# Reading a Helical Binder Against a DUF4188 Protein, One Mutation at a Time

The target is a DUF4188 domain-containing protein from the Patescibacteria group; the sequence below may be one domain of it. The binder is a 78-residue minibinder. All the structures and outcomes here come from computer models, and none has been tested in a laboratory.

Target sequence: MHLRQDRLGQLYSIDRGGRYAIFRETVRNKKTADKPVVLVVGFRLKVLRSSPFFHWLFERLCILTTPFWSGFRGFMIKLWMVNTKTKDYLGIYKWSGKENARIYVENLSKVLHLVSTYGSVWYEIVTSTEFEKYLTRRKQ

Starting design: NSLIKALIAFFRFVIALEDGDSDKEELERAKKEFVEAVKEVKKEGDRSFAVGILKLAIESAKHNGDYEIAKELEAEIN

Here is the predicted structure of the unmutated complex.
């Protein structure tokens, strides 16, 4: 697993609305392309008294836990994204296998629901479009 | 999985720090549960993650002005 930097700062508009900038990209070193899907996960962190500190803390924790989350079966690529106006977070993933993606997002959701504004957690598993085409169609 | 349990306990603790003046019993409970979860992660051999999440919890306690809690958590690193 490694950091890819050539897409950092690129802007994307998703179908649900909003403009998101890539701030981090994690990629599996070895590729396996068995029935890849796109996983999209969005959420808004709870508003606490120290919201800038809570955003900082959450991002540091996400970095700390990267080996764990990227170790789930089927992980290939994660684009770490933030809405430039609202600071809502978005993850766009390339995942090998729909069931593998579902298992991952079920585990991730346990943490996200705890830290996110009520009703702000959502996900989609997209099987109709290849990952790079998904991105190209939405790039600003 | 002990890592997910530790993440949940960590965030419950961080949220309890924000509410600590109004619910000191919940803060103490959340702290104890977090420390317990970190000990389980250590037992399972992931000391690097345990130290990392402890350091973030210490920063959260300090940020909130809870310096006695921060000192207690520093003892858990060793």
């Amino acid at each position: 697993m490694h950091l890819r930097q050539d897409r950092l700062g690129q802007l994307y508009s998703i179908d649900r609305g909003g403009r998101y900038a890539i701030f981090r990209e994690t990629v599996r070193n070895k590729k396996t392309a068995d029935k890849p899907v796109v996983l999209v996960v969005g959420f808004r962190l709870k508003v606490l008294r120290s919201s800038p500190f809570f955003h900082w803390l959450f991002e540091r924790l996400c970095i700390l836990t990267t080996p764990f989350w990227s170790g789930f079966r089927g992980f290939m690529i994660k684009l770490w994204m933030v809405n430039t106006k609202t600071k809502d977070y978005l993850g766009i993933y390339k995942w090998s296998g729909k069931e593998n993606a579902r298992i991952y997002v079920e585990n991730l959701s346990k943490v996200l629901h705890l830290v996110s504004t009520y009703g702000s957690v959502w996900y989609e598993i997209v099987t109709s479009t290849e990952f790079e085409k998904y991105l190209t169609r939405r790039k600003q | 999985n002990s890592l997910i349990k530790a993440l949940i306990a960590f965030f419950r603790f961080v949220i309890a720090l924000e509410d600590g003046d109004s619910d000191k019993e919940e803060l103490e409970r959340a702290k104890k549960e977090f420390v317990e979860a970190v000990k389980e992660v250590k037992k399972e051999g992931d000391r690097s993650f345990a130290v990392g999440i402890l350091k973030l919890a210490i920063e959260s306690a300090k940020h909130n002005g809870d310096y006695e809690i921060a000192k207690e958590l520093e003892a858990e690193i060793n």

The starting design meets the target mostly through its first and third helices. On helix 1, L3, I4, L7, I8, F10, F11 and V14 form a greasy strip. It faces target helix residues such as F54, L57, F58, L61, F68 and W69, along with V111, L114 and V115 on another stretch of helix. F11 sits deep in this contact. At the far end of helix 1, E18 reaches a target loop, touching L48 and hydrogen-bonding to the backbone of R49. Helix 3 adds F49, I53 and L56, plus H63, which hydrogen-bonds to the target's S50.

Each variant below was built from the best design so far, and its mutations were kept only if it took over that role.

## F11M/G52E/H63L

The variant F11M/G52E/H63L is expected to reduce affinity greatly, so the starting design stayed in place. F11 had touched the target's F54, F58, L61, V111, L114 and V115, while H63 had bonded to S50 and G52 had sat near L64. The model gave no reliable docked arrangement for the variant, so its new contacts can't be read. Methionine lacks phenylalanine's aromatic ring, which may have hurt at position 11, but the three changes can't be separated.

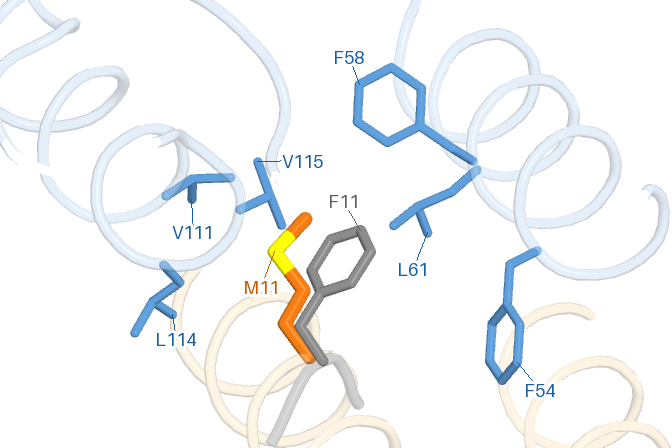
F11M on the binder, with the old side chain in gray, the new one in orange and target residues F54, F58, L61, V111, L114 and V115 in blue. The close-ups each come from a single predicted structure, whose polar contacts are dashed; a bond that most other predictions lack is treated as absent in the text.

## V14F/E18L/S60F

With V14F, E18L and S60F together, predicted binding was far weaker than for the starting design, which was kept. F14 lost V14's hold on the target's F54 and L57. L18 still touched L48 but no longer hydrogen-bonded to R49's backbone, as expected of a side chain with no polar group. F60, on helix 3, did gain contact with F53 and L57, yet H63 lost its bond to S50. Which change cost most is unknown.

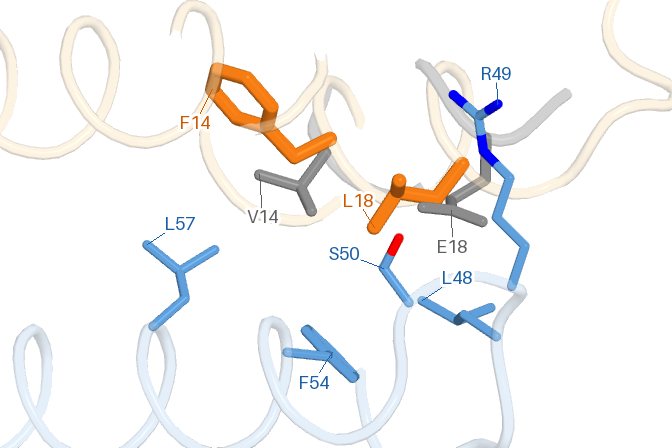
V14F and E18L on the binder, near target residues L48, R49, S50, F54 and L57.

## I4L/L7N/L56Y

The variant I4L/L7N/L56Y scored far below the starting design, and none of its mutations was carried forward. Before the change, I4 lay against the target's F68 and N107, L7 against L61, T65, W69 and V111, and L56 against W56, L57, R60 and L61. The model couldn't place the variant dependably, so the contacts offer no explanation. One possibility is that asparagine, shorter than leucine, filled less of the space at position 7.

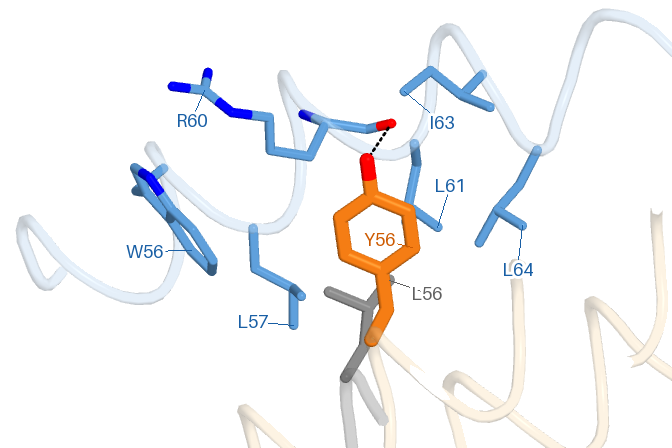
L56Y on the binder, near target residues W56, L57, R60, L61, I63 and L64.

## I4Q/F11M/L56Q

I4Q, F11M and L56Q, made together, are expected to reduce affinity severely; the starting design remained the reference. All three positions had rested on largely hydrophobic parts of the target. Glutamine is polar, so it probably suits the surroundings of F68 (position 4) or W56, L57 and L61 (position 56) less well than the original side chains. That is only an inference, because once again no trustworthy pose emerged.

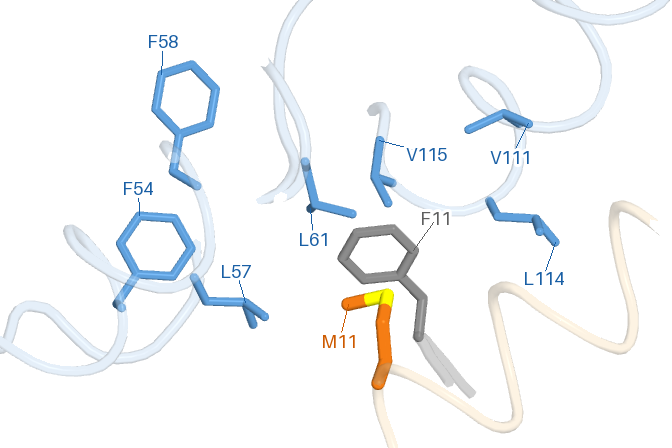
F11M on the binder, near target residues F54, L57, F58, L61, V111, L114 and V115.

## I8M

The single mutation I8M left predicted affinity about where it was, and the starting design was kept. I8, on helix 1, had touched the target's L114. M8 kept that contact and added K110 and V111. Methionine is also hydrophobic, which may be why the swap was tolerated, but the extra contacts brought no predicted gain.

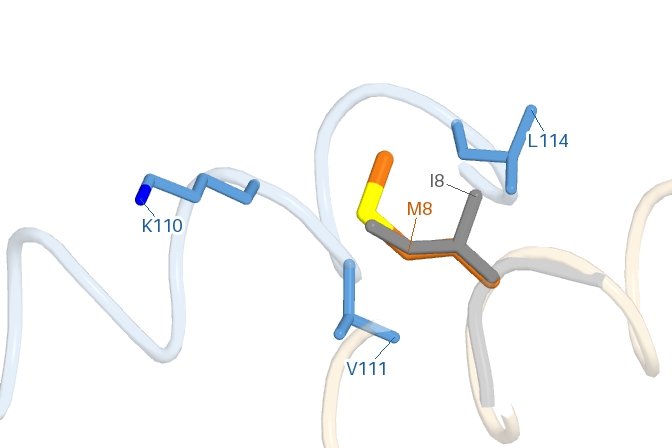
I8M on the binder, near target residues K110, V111 and L114.

## F49Y

The variant F49Y scored above the starting design and became the best design so far. F49, on helix 3, had lain against the target's L64 and T65. Y49 instead touched F68 and hydrogen-bonded to its backbone, a bond phenylalanine's side chain cannot make. That new bond may account for the gain. Other contacts shifted too: I4 reached W69 and S60 reached F53, while L7 lost V111, I53 lost L61 and H63 no longer lay against S50.

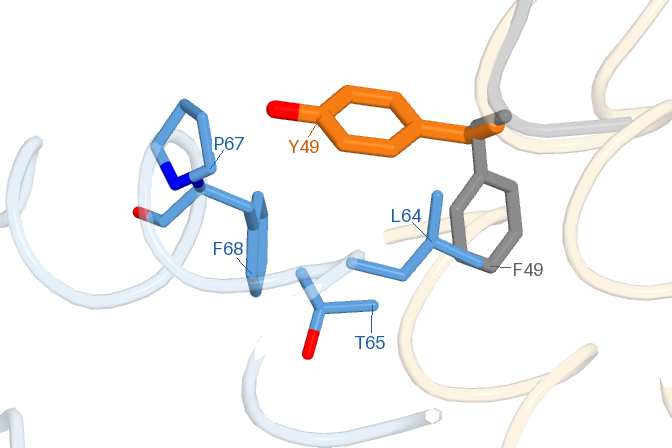
F49Y on the binder, near target residues L64, T65, P67 and F68.

## N1F/F11L/Y49I

Combining N1F, F11L and Y49I made predicted binding far weaker, so the F49Y design stayed the best. L11 kept L61, L114 and V115 but lost F54, F58 and V111, perhaps because leucine is smaller than phenylalanine. I49 gave up the hydrogen bond to F68's backbone and had only slight contact with L64. F1 lost N1's contact with F68, and E18 no longer touched L48. The share owed to each mutation can't be told from this variant.

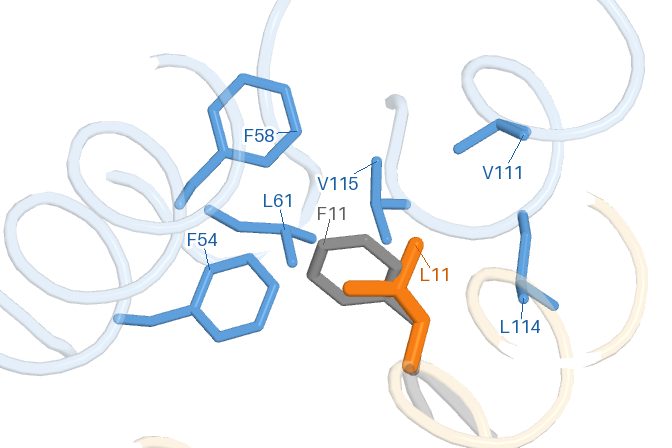
F11L on the binder, near target residues F54, F58, L61, V111, L114 and V115.

## E18R

E18R, made alone, is expected to reduce affinity, and it was not kept. In the best design so far, E18 touched the target's L48, hydrogen-bonded to R49's backbone and formed a salt bridge with R49. R18 held on only to L48. Arginine carries the same positive charge as R49, so an attraction was probably replaced by a repulsion.

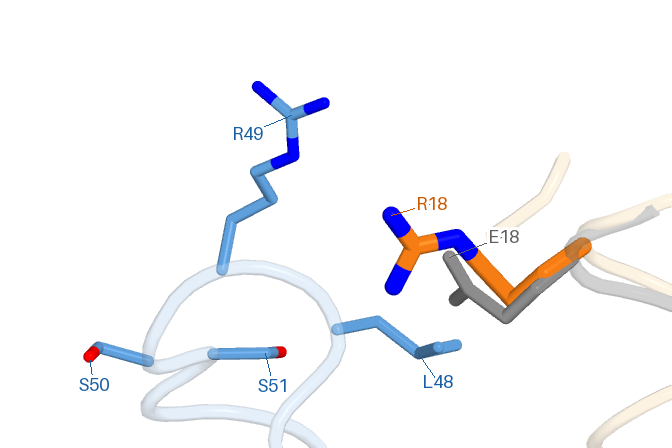
E18R on the binder, near target residues L48, R49, S50 and S51.

## I8L

The variant I8L scored level with the best design so far, which was left unchanged. L8 kept the contact with the target's L114 and added V111. Like methionine before it, leucine is another hydrophobic side chain, and the position again appears to accept the exchange without a predicted benefit.

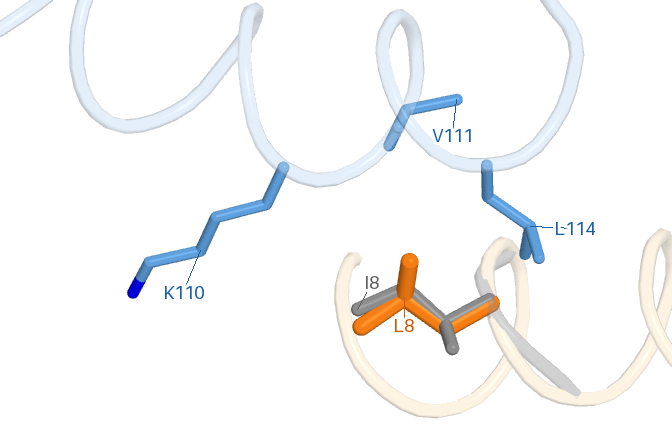
I8L on the binder, near target residues K110, V111 and L114.

## F11L

On its own, F11L weakened predicted binding, and the best design so far kept its phenylalanine. L11 touched only L114 and V115, losing F54, F58, L61 and V111. Leucine's smaller, non-aromatic side chain probably fills this site less well. Some neighbors changed as well: I4 lost W69, R12 lost L114 and E18 lost L48, while I15 gained R49. Because this was a single mutation, the predicted loss can be assigned to position 11.

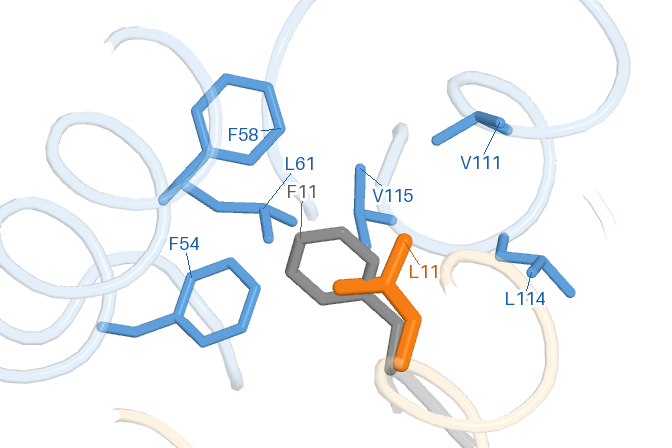
F11L on the binder, near target residues F54, F58, L61, V111, L114 and V115.

## E18D/G20P/E59I

The variant E18D/G20P/E59I is expected to enhance affinity, and all three mutations joined F49Y in the new best design. D18 kept the salt bridge with R49, the side-chain hydrogen bond to R49's backbone and the contact with L48. Its own backbone also hydrogen-bonded to R49. P20, in the loop after helix 1, made only marginal contact with R49. On helix 3, I59 settled against the target's F53 and W56, where the charged E59 had made little contact. A hydrophobic side chain plausibly suits those aromatic residues better, but the gain belongs to the set.

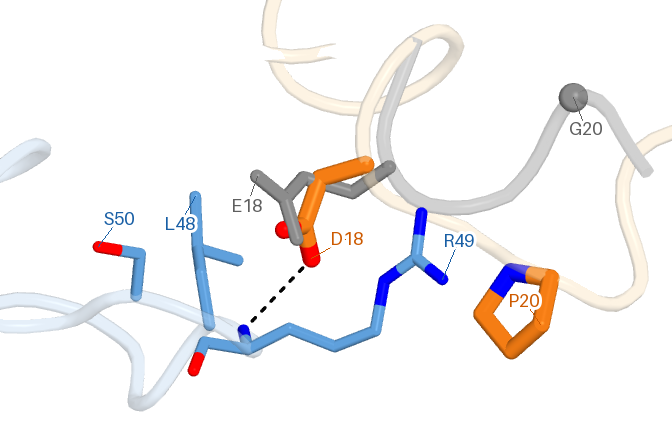
E18D and G20P on the binder, near target residues L48, R49 and S50.

## L7Q/Y49F/I59T

L7Q, Y49F and I59T together produced no real change in predicted affinity, so the best design so far was retained. Q7 kept T65 and W69, lost L61 and gained a hydrogen bond to W69. F49 gave up the bond to F68's backbone and returned to L64 and T65. T59 still touched F53 and W56. Glutamine is long enough to stay in reach of W69, which may have helped offset losses elsewhere, though a combined result can't prove that any of these swaps is neutral alone.

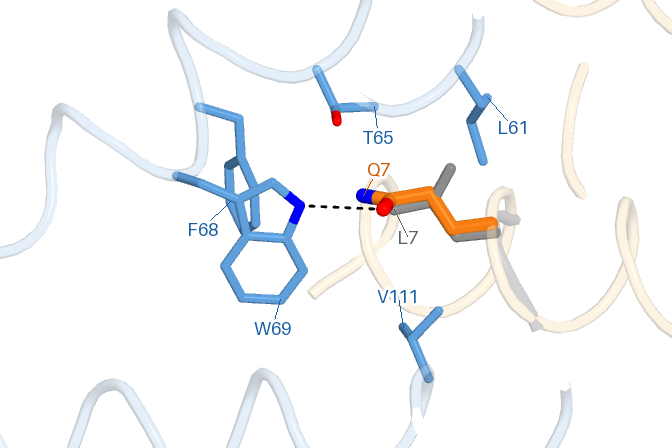
L7Q on the binder, near target residues L61, T65, F68, W69 and V111.

## F11Y/I59T/H63S

The variant F11Y/I59T/H63S scored far below the best design so far, and nothing from it was kept. F11 had its broad hydrophobic contact, I59 touched F53 and W56, and H63 lay against F53. The model found no dependable pose, so what replaced those contacts is unknown. Tyrosine keeps the aromatic ring but adds a polar hydroxyl, which may be unwelcome in such greasy surroundings.

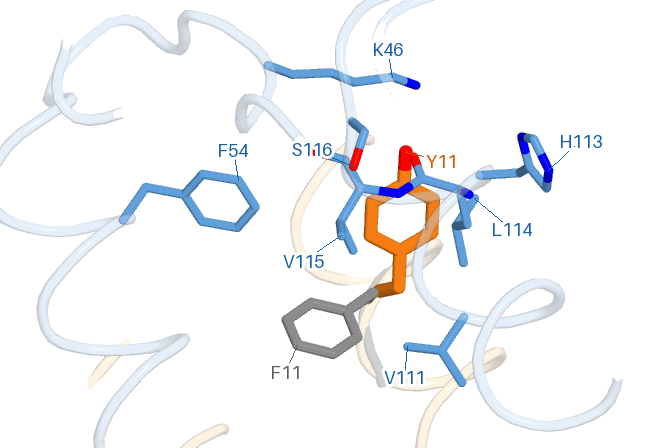
F11Y on the binder, laid onto the earlier design's pose, near target residues K46, F54, V111, H113, L114, V115 and S116.

## D18Q/L56I/I59Q

With D18Q, L56I and I59Q in place, predicted binding was weaker, and the best design so far held its position. Q18 still touched L48, and its backbone still hydrogen-bonded to R49, but the salt bridge and the side-chain bond to R49's backbone were gone. I56 lost W56 while keeping L57, R60 and L61. Q59 kept W56 but lost F53. Glutamine has no charge with which to pair with R49, a likely contributor among three entangled changes.

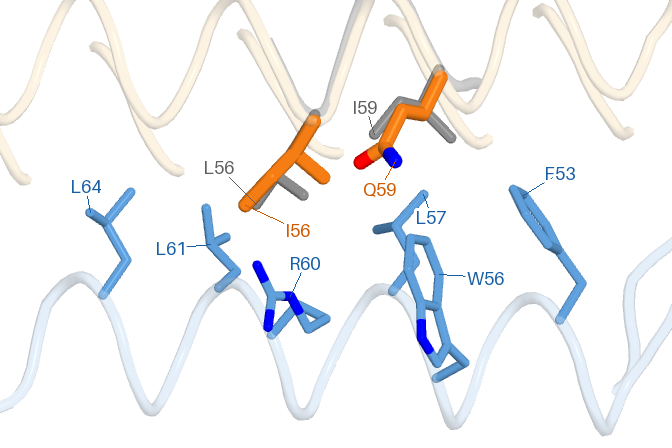
L56I and I59Q on the binder, near target residues F53, W56, L57, R60, L61 and L64.

## I4M

I4M is expected to leave affinity essentially unchanged, and I4 stayed in the best design so far. M4 kept the target's F68 and W69 and exchanged N107 for K110 and V111. Both side chains are hydrophobic, which probably explains why the position tolerated the swap.

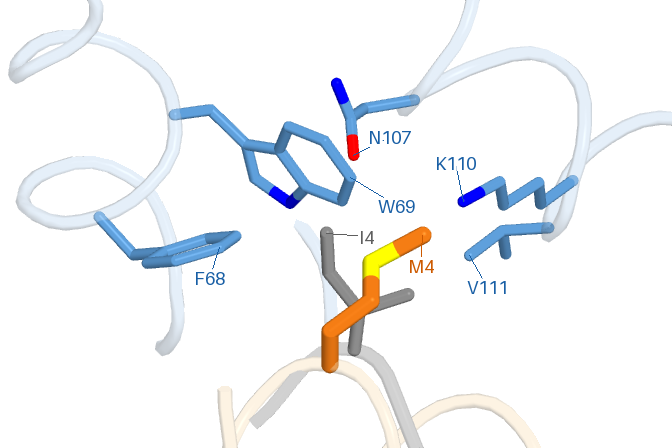
I4M on the binder, near target residues F68, W69, N107, K110 and V111.

## L7A

The single mutation L7A scored below the best design so far and was not adopted. L7 had lain against L61, T65 and W69; A7 kept only a faint contact with L61. Alanine is probably too small to fill the space. Y49 moved onto L64 and T65 and lost its bond to F68's backbone, while I53 gained L61, but these shifts didn't make up the predicted loss.

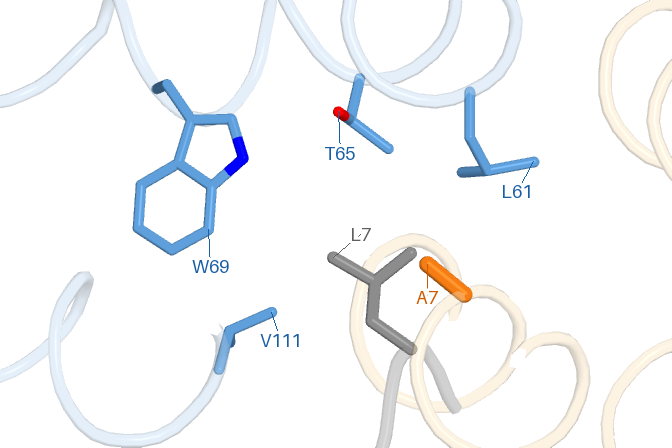
L7A on the binder, near target residues L61, T65, W69 and V111.

## L3M

For L3M, predicted binding matched that of the best design so far, which was kept. M3 held on to the target's F68 and added T65, while L7 lost T65. The hydrophobic character of the position was preserved, which fits the flat result.

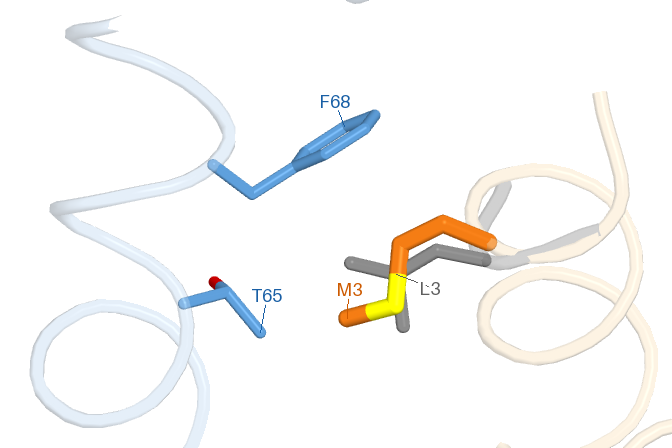
L3M on the binder, near target residues T65 and F68.

## L3A/I4K/I53A

The variant L3A/I4K/I53A is expected to reduce affinity greatly, so its mutations were dropped. L3 had touched F68, I4 had touched F68, W69 and N107, and I53 had sat close to L61 and L64. No reliable pose was predicted, so the contacts can't explain the drop. Lysine's charge is a plausible poor match for F68 and W69, but the two changes to alanine may matter as well.

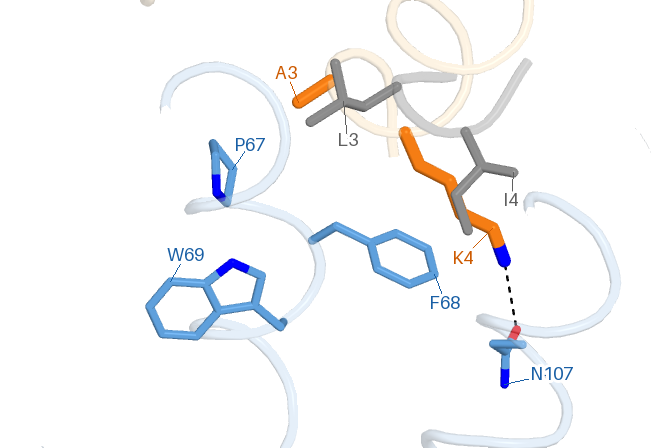
L3A and I4K on the binder, near target residues P67, F68, W69 and N107.

## The best design overall

The best design overall is the starting design with E18D, G20P, F49Y and E59I. It is predicted to bind more strongly than the start.

Final design: NSLIKALIAFFRFVIALDDPDSDKEELERAKKEFVEAVKEVKKEGDRSYAVGILKLAIISAKHNGDYEIAKELEAEIN

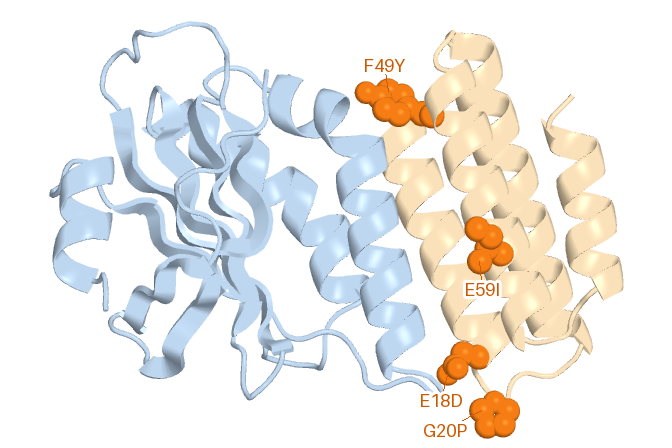
The whole final complex, with the target in pale blue, the binder in pale orange and the side chains that differ from the start as orange spheres.

## What this target wants from a binder

The predictions favor a hydrophobic face on helix 1, with phenylalanine at position 11 as its clearest requirement. Leucine there was predicted to be worse on its own, and methionine and tyrosine appeared only in combinations that fared badly. Position 7 needs a side chain with reach: alanine fell short, while glutamine was tolerated within one combination. Positions 3, 4 and 8 look more forgiving, since methionine held level at each, as did leucine at 8. Polar or charged side chains at position 4 are best avoided, though they were seen only in poor combinations.

At position 18, the predictions favor an acid facing the target's R49. Arginine was predicted to be worse alone, and the variants with leucine or glutamine also fell, alongside other changes.

On helix 3, tyrosine at position 49 improved on phenylalanine when tested alone, but a later combination that reversed it held level, so its advantage may depend on context. Leucine at 56 is the safest choice, as every variant that replaced it fared worse, always with other mutations present. Isoleucine at 59 suits F53 and W56 and arrived with a predicted gain, but its own share, like that of proline at 20, remains unresolved.